Engineer: The target is a DUF3072 domain-containing protein from Bradyrhizobium, with this sequence: MKAMVTKYGGVAGRLDGPMTRAQALRLKSLAEEAYQPKQYAPNLSSGEAARRIDALKTEIALADSF

The starting design is an 84-residue minibinder: SEEDMKRMRELFSILEYLLEELEKMGKSESNKKYKQILLMIRRAIKQAREMLEKGPEKVSEEEAKKNVERMERVIKIAEEFLKQ

Here is the predicted structure of the unmutated complex.
Amino acid sequence: MKAMVTKYGGVAGRLDGPMTRAQALRLKSLAEEAYQPKQYAPNLSSGEAARRIDALKTEIALADSF
Amino acid sequence: SEEDMKRMRELFSILEYLLEELEKMGKSESNKKYKQILLMIRRAIKQAREMLEKGPEKVSEEEAKKNVERMERVIKIAEEFLKQ
């Protein structure tokens, strides 16, 4: 495989680059919905932003399942 | 229905009280159960507030009853956690 495809649309070469605008908007929204505003930071890598997005989605889904 | 909305307001007040009590405990955010219960309560409060703001004519009976039942379950979980 020439590039790794993530569920957030990134390729492997972009994971150490800056967080995209789409990722930043998504992360801000999820951080608010999870009451964890500190999960958003302006200088995250794309890989770290993707990891935080996935973690927040999981936490919210679990909290809503009860 | 107006009955479900009245019940939702009552449970909302209880959830706000329990949130305050849990925040007073001051457990670490690294405590996964504590963190999860806080999020459950905060989200239940948010969802109830949104339904109450819409009013009974804009919220289906099924949706309102489902949310009331969820609020009751969250309250039970929070109360049990506070007992330990």
């Amino acid at each position: 495989m020439k590039a790794m495809v993530t569920k957030y649309g990134g390729v492997a070469g972009r994971l150490d680059g800056p967080m995209t605008r789409a990722q930043a908007l998504r992360l801000k929204s999820l951080a608010e919905e999870a009451y964890q505003p500190k999960q958003y930071a302006p200088n995250l890598s794309s890989g770290e932003a993707a990891r935080r997005i996935d973690a927040l989605k999981t936490e919210i889904a679990l909290a809503d399942s009860f | 229905s107006e009955e479900d909305m009245k019940r939702m307001r009552e449970l909302f007040s209880i959830l706000e009280y329990l949130l305050e009590e849990l925040e007073k405990m001051g457990k670490s955010e690294s405590n996964k159960k504590y963190k999860q219960i806080l999020l459950m309560i905060r989200r239940a409060i948010k969802q109830a507030r949104e339904m109450l703001e819409k009013g009974p004519e804009k919220v289906s009976e099924e949706e309102a009853k489902k949310n009331v039942e969820r609020m009751e379950r969250v309250i039970k979980i929070a109360e049990e956690f506070l007992k330990q």

Where does it sit?

Analyst: On a mostly helical site, where target A34, Y35, I60, L62, A63 and F66 offer nonpolar surface beside acidic E33, E59 and D64. The binder meets it with helices 2 and 3. Every structure here is modeled, and every binding outcome is a prediction drawn from the modeled interface, not a measurement.

Engineer: With that as the working design, what does Q36F+L39W+R42V do in binder helix 2?

Analyst: Predicted affinity falls sharply. Originally, binder Q36 touches target L62, L39 rests against target A34, E59 and A63, and R42 meets target Y35. The mutant has no reliable placement. Tryptophan may be too bulky at 39, but no change is isolated.

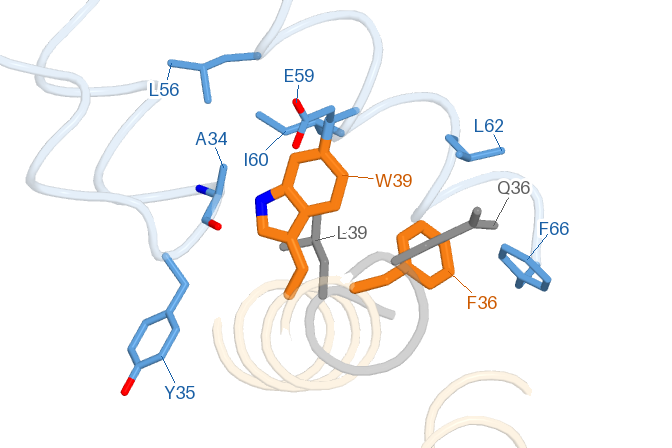
L39W and Q36F appear with old side chains gray, new ones orange, and target residues including A34, E59 and L62 blue. In every panel, a dashed line is a polar contact in that particular model; a bond that most other predictions lack is treated as absent in the text.

Engineer: And R43K+K46I+R70S?

Analyst: It brings a large fall in predicted affinity. In the working design, R43 on helix 2 forms salt bridges with target E33 and D64, K46 with target E33, and R70 on helix 3 with target D64. The mutant's position is uncertain, so poorer pairing with those acids is only an inference.

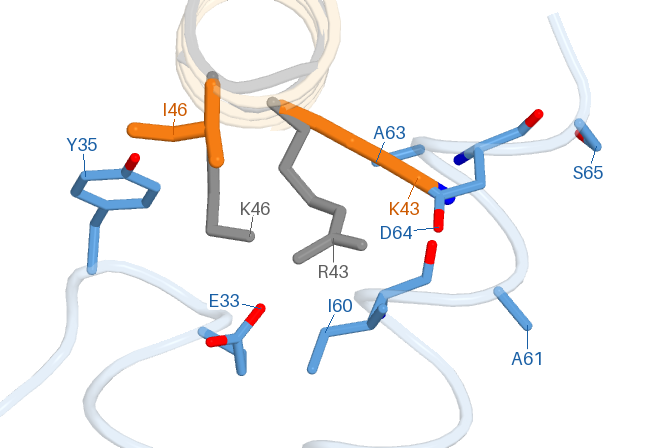
R43K and K46I are overlaid on the working design's pose near target E33, I60 and D64.

Engineer: What about K35S+Q36F+K46V?

Analyst: Predicted affinity rises greatly, and this becomes the working design. Where binder Q36 reaches only target L62, F36 covers target L62, A63 and F66, a nonpolar patch that plausibly suits an aromatic ring. Binder S35 gives up lysine's contacts with target Q36 and E59 and settles against target Y35, while V46 loses the salt bridge to target E33.

Elsewhere, binder loop residue E29 now lies against target Q36 and P37 and hydrogen-bonds to the backbone of target K38, although binder R43 and Q47 lose hydrogen bonds. The changes share the credit.

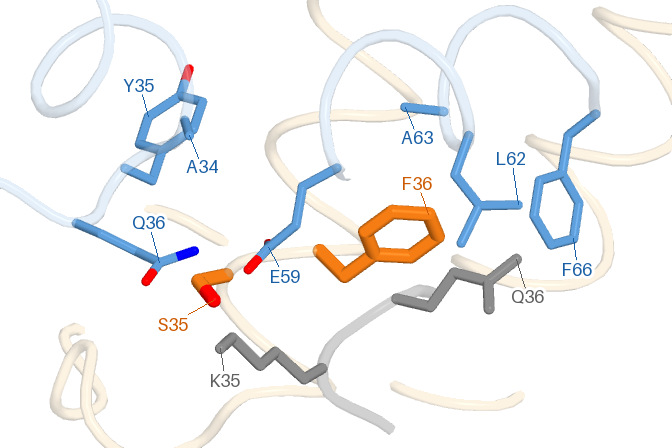
Q36F and K35S are shown with target Y35, L62, A63 and F66.

Engineer: From there, how does S35K+F36Q+I77L fare?

Analyst: Its predicted affinity falls steeply. Binder K35 regains the salt bridge to target E59, and binder Q36 bonds to that residue's backbone, but position 36 leaves target A63 and F66, and the binder's E29 loop disengages. On helix 3, L77 touches target F66 as isoleucine does. The polar gains apparently cannot repay the losses.

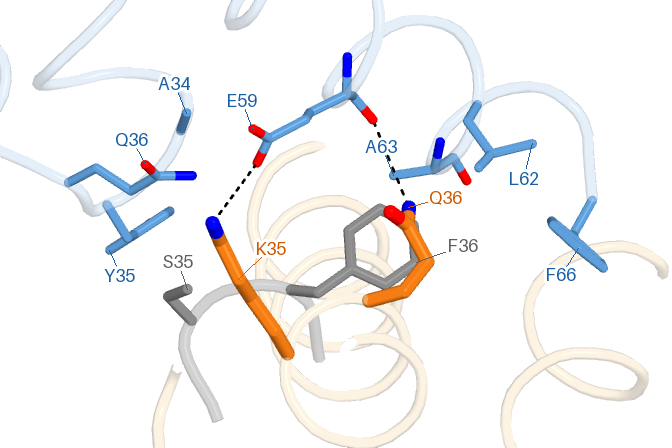
F36Q and S35K appear beside target E59, L62, A63 and F66.

Engineer: What happens with M40I+R42H+R73F?

Analyst: A large fall in predicted affinity. In the working design, R42 hydrogen-bonds to target Y35 and the backbone of target E32 and E33, and pairs with E33's charge. Histidine, shorter and mostly neutral, only leans on Y35, a plausible cause. Binder I40 keeps methionine's contacts with target A63 and F66, while F73 on helix 3 trades a bond to target F66's backbone for packing.

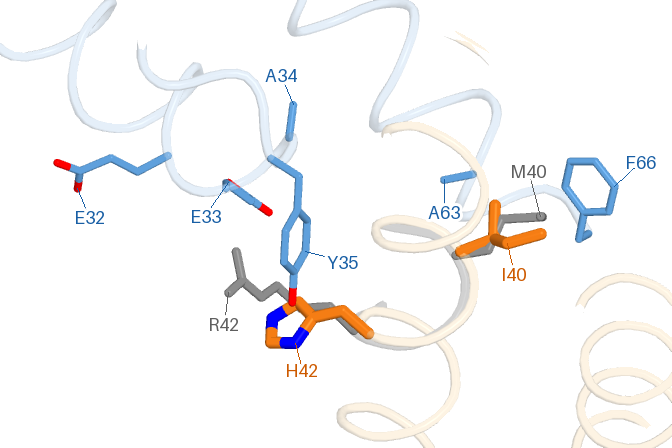
R42H and M40I are drawn with target E32, E33, Y35, A63 and F66.

Engineer: And S13P+Y17E+L38K?

Analyst: Predicted affinity falls a long way. Binder L38 on helix 2 lies against target Y35, whereas lysine makes no lasting contact, and the binder's E29 contacts disappear. Positions 13 and 17 stay off the interface, though proline could disturb helix 1.

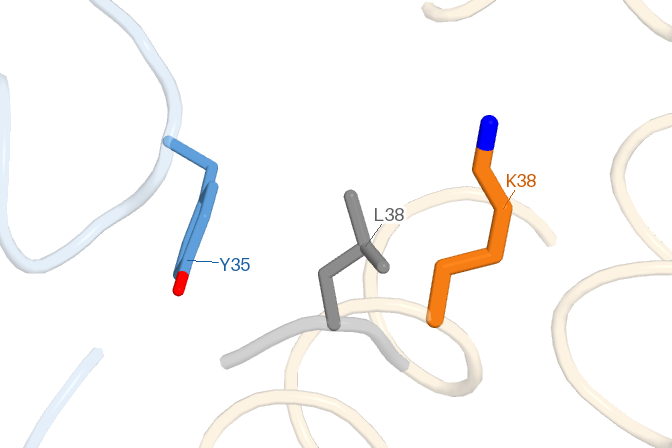
L38K is shown beside target Y35.

Engineer: What does F36Y+L39Y+R70Y give?

Analyst: Predicted affinity falls heavily. The mutant cannot be placed with confidence, so its contacts are unknown. Binder F36 and L39 ordinarily cover largely nonpolar surface, where hydroxyls may be costly to bury, and tyrosine at 70 lacks the charge that pairs with target D64.

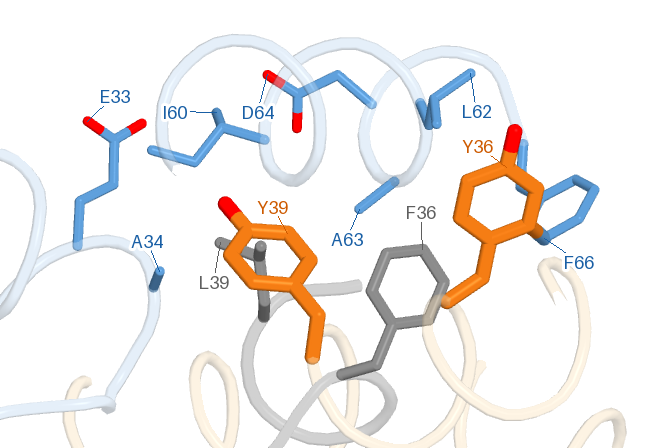
L39Y and F36Y appear with target A34, I60, L62, A63 and F66.

Engineer: How about L38Y+L39Y+R73F?

Analyst: Here too, predicted affinity falls sharply, and no dependable pose emerges. In the working design, L38 meets target Y35, R73 bonds to target F66, and L39 nestles among target E33, A34, E59, I60 and A63. Crowding at 39 would fit every aromatic tried there, though each comes with other changes.

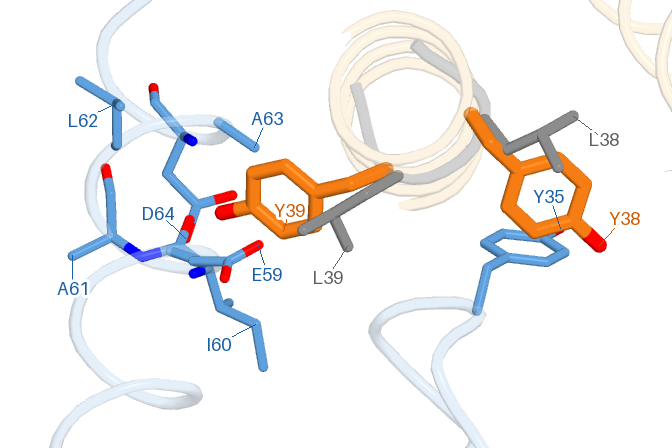
L39Y and L38Y are overlaid on the working design's pose near target Y35, E59, I60 and A63.

Engineer: And N31D+S35R+R42Y?

Analyst: The fall in predicted affinity is large. Binder R35 leaves target Y35 to bond with target Q36 and E59, and binder L19 and E23 gain contact with Y35. But Y42 keeps only packing against that ring, and the binder's E29 contacts vanish. Loop position 31 stays out of contact. The new interactions seem worth less than those surrendered.

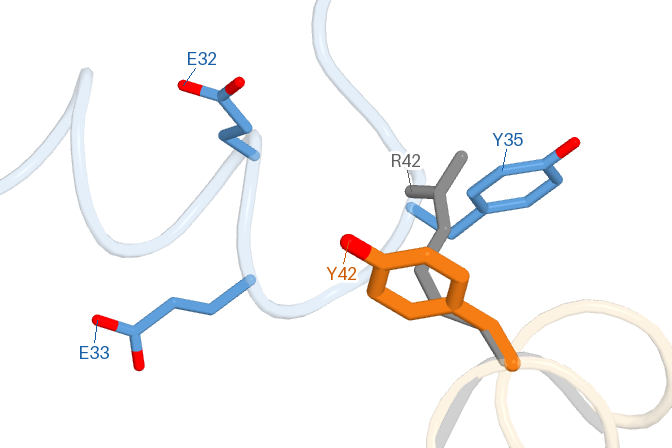
R42Y is shown near target E32, E33 and Y35, with the old binder laid onto the new pose.

Engineer: What comes of D4Y+K27I+A48S?

Analyst: Predicted affinity falls substantially. These positions, in helix 1, a loop and helix 2, have no stable target contact before or after. Binder E29 disengages, while binder F36, R43 and Q47 gain contacts. The contacts don't explain how the changes cause this.

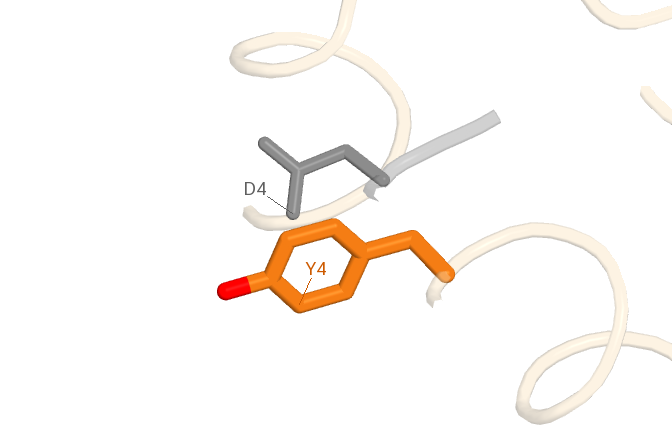
D4Y is shown with no target residue near enough to draw.

Engineer: What about E29N+K32N+M40I?

Analyst: Predicted affinity falls far. Binder N29 loses glutamate's hold on target Q36, P37 and K38, perhaps because it is shorter and uncharged. On helix 2, N32 drops lysine's hydrogen bond to target Q36, and R42 loses its bonds to the target backbone. Binder I40 keeps the same partners as methionine.

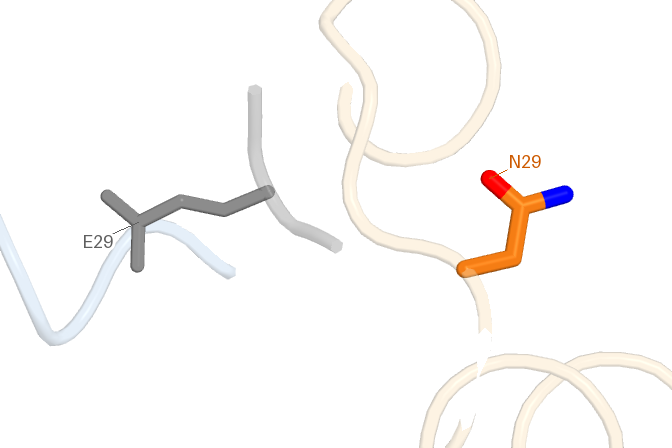
E29N is shown with the old binder laid onto the new pose and no target residue close enough to draw.

Engineer: And F36R+R42K+V46K?

Analyst: That gives a steep fall in predicted affinity. Binder R36 abandons the nonpolar patch for a salt bridge with target E59. Binder K42 merely rests on target Y35, K46 grazes it, and the E29 contacts go. Since lysine keeps the charge at 42, arginine's branched, hydrogen-bonding tip may be what matters.

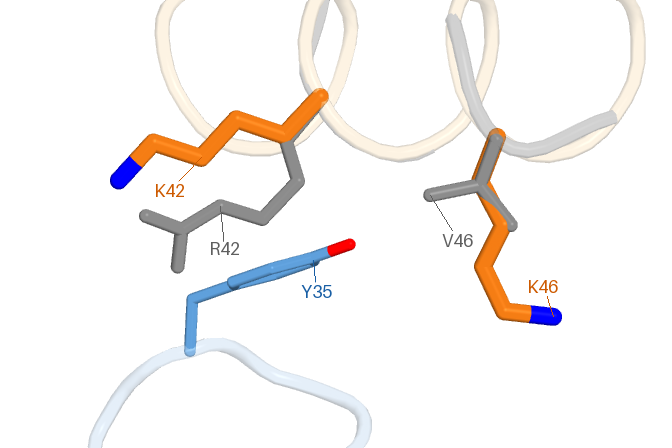
R42K and V46K appear near target Y35, with the old binder laid onto the new pose.

Engineer: How does L39V+M40R+I77V do?

Analyst: Predicted affinity falls greatly, with no trustworthy placement. Valines may be too short to preserve binder L39's broad contact and I77's reach to target F66. Arginine at 40 also puts a charge where methionine meets nonpolar target A63 and F66.

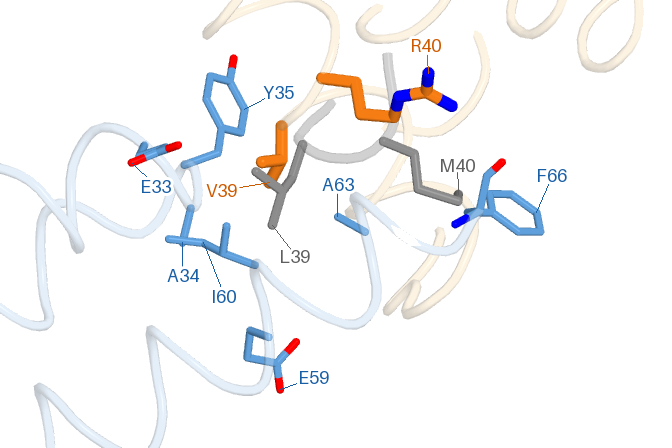
L39V and M40R are drawn with target A34, I60, A63 and F66.

Engineer: And F36D+R43Y+R70H?

Analyst: Predicted affinity falls sharply, and the bound arrangement is unresolved. The binder loses the arginines that pair with target E33 and D64, and an acid replaces its ring at 36. Both moves probably suit this acidic, partly nonpolar site poorly.

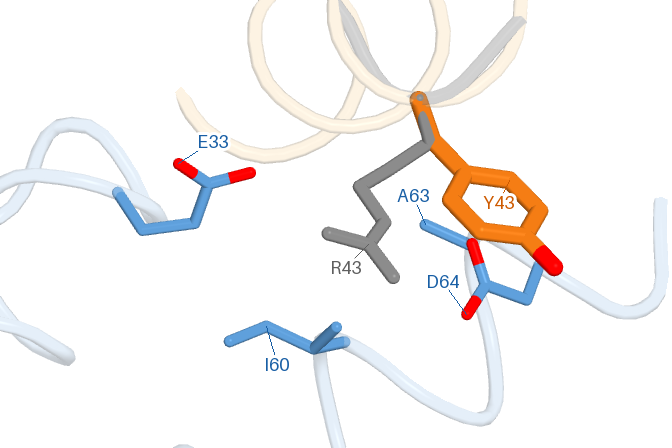
R43Y is overlaid on the working design's pose near target E33, I60, A63 and D64.

Engineer: What does S35K+V46K+A48S do?

Analyst: It makes predicted affinity fall a long way. Binder K35 only brushes target Q36, replacing serine's contact with target Y35. Binder K46 now skims target E33 and Y35, and position 48 stays clear. Binder R43 and Q47 recover hydrogen bonds, but E29 lets go. F36 remains, so that ring alone seems insufficient.

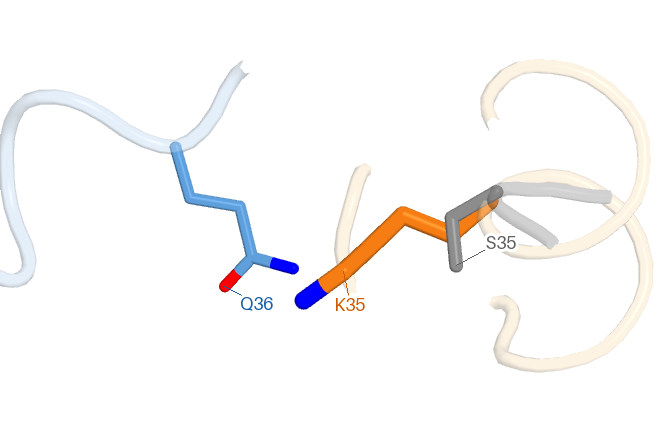
S35K appears near target Q36, with the old binder laid onto the new pose.

Engineer: How about S13D+K27I+F36Q?

Analyst: Predicted affinity falls heavily. Binder Q36 retains target L62 but not A63 or F66, and the binder's E29 contacts are lost. Positions 13 and 27 stay away from the target. Losing the ring is a plausible cause, though K27I also appears in an earlier mutant whose loop disengages.

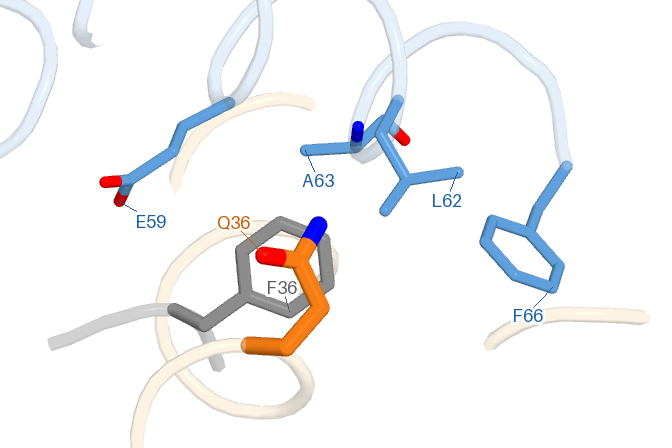
F36Q is shown with target E59, L62, A63 and F66.

Engineer: And L38K+M40I+R43Q?

Analyst: There is a large fall in predicted affinity, and no credible pose to inspect. Lysine replaces the leucine lying against target Y35, and neutral Q43 cannot reproduce arginine's salt bridges to target E33 and D64. Those seem likelier causes than I40, which preserves its contacts in other mutants.

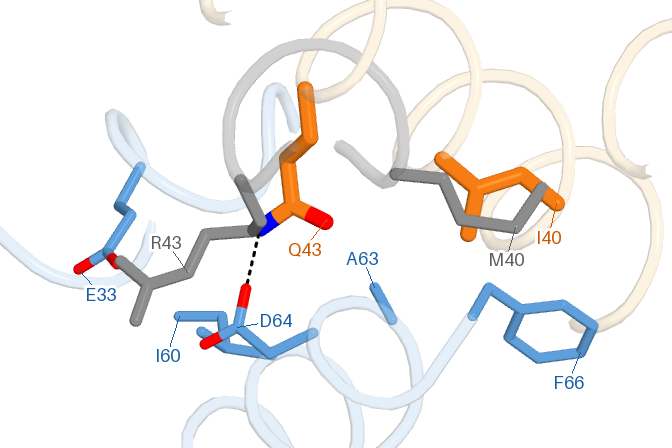
R43Q and M40I appear with target E33, I60, A63, D64 and F66.

Engineer: What happens with L19K+M40I+V46K?

Analyst: Predicted affinity rises, and this becomes the working design. Binder K19 on helix 1 grazes target Y35 as leucine does, I40 keeps target A63 and F66, and position 46 still has no lasting contact. Binder E23 gains contact with target Y35, while R70 loses its salt bridge to target D64. These contacts don't clearly explain the rise, though added positive charge may complement the acidic site. M40I and V46K both occur in earlier losing mutants, so a combination's result need not apply to each member.

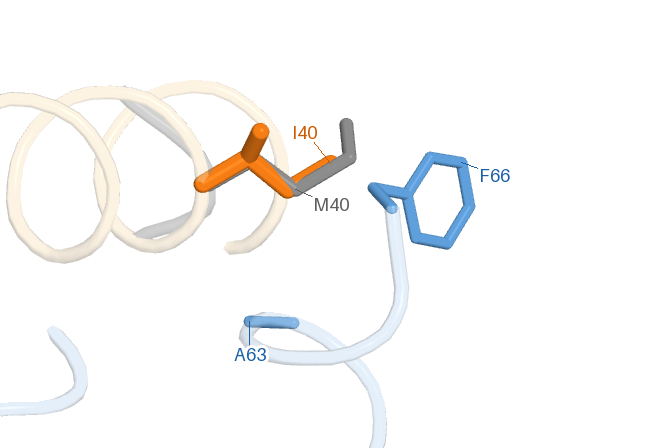
M40I is shown beside target A63 and F66.

Engineer: Which design is best overall?

Analyst: That one, with predicted affinity far above the start and a confidently modeled interface. It carries L19K+K35S+Q36F+M40I, with position 46 back to lysine: SEEDMKRMRELFSILEYLKEELEKMGKSESNKKYSFILLIIRRAIKQAREMLEKGPEKVSEEEAKKNVERMERVIKIAEEFLKQ

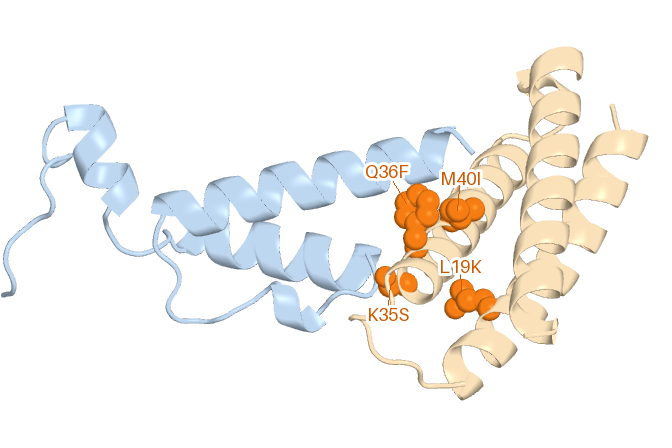
The whole final complex shows the target in pale blue, the binder in pale orange, and side chains that differ from the start as orange spheres.

Engineer: So what does this target want from a binder?

Analyst: No change is tested alone, but the predictions favor a nonpolar center on helix 2: phenylalanine at 36 for target L62, A63 and F66, leucine at 39 among target A34, I60 and A63, and isoleucine or methionine at 40. Target Y35 is met by the binder's small S35, nonpolar L38 and hydrogen-bonding E23.

Around that center, they favor arginine at 42 for target Y35 and the E32 and E33 backbone, at 43 for the charges of target E33 and D64, and at 70 for the backbone of target A63 and F66. Loop position 29 favors glutamate, lying along target Q36 to K38.

They argue against aromatics or valine at 39, polar replacements at 36, long basic side chains at 35, charge at 38 or 40, and replacing those arginines. Even changes away from the interface deserve caution when the modeled E29 loop loses contact.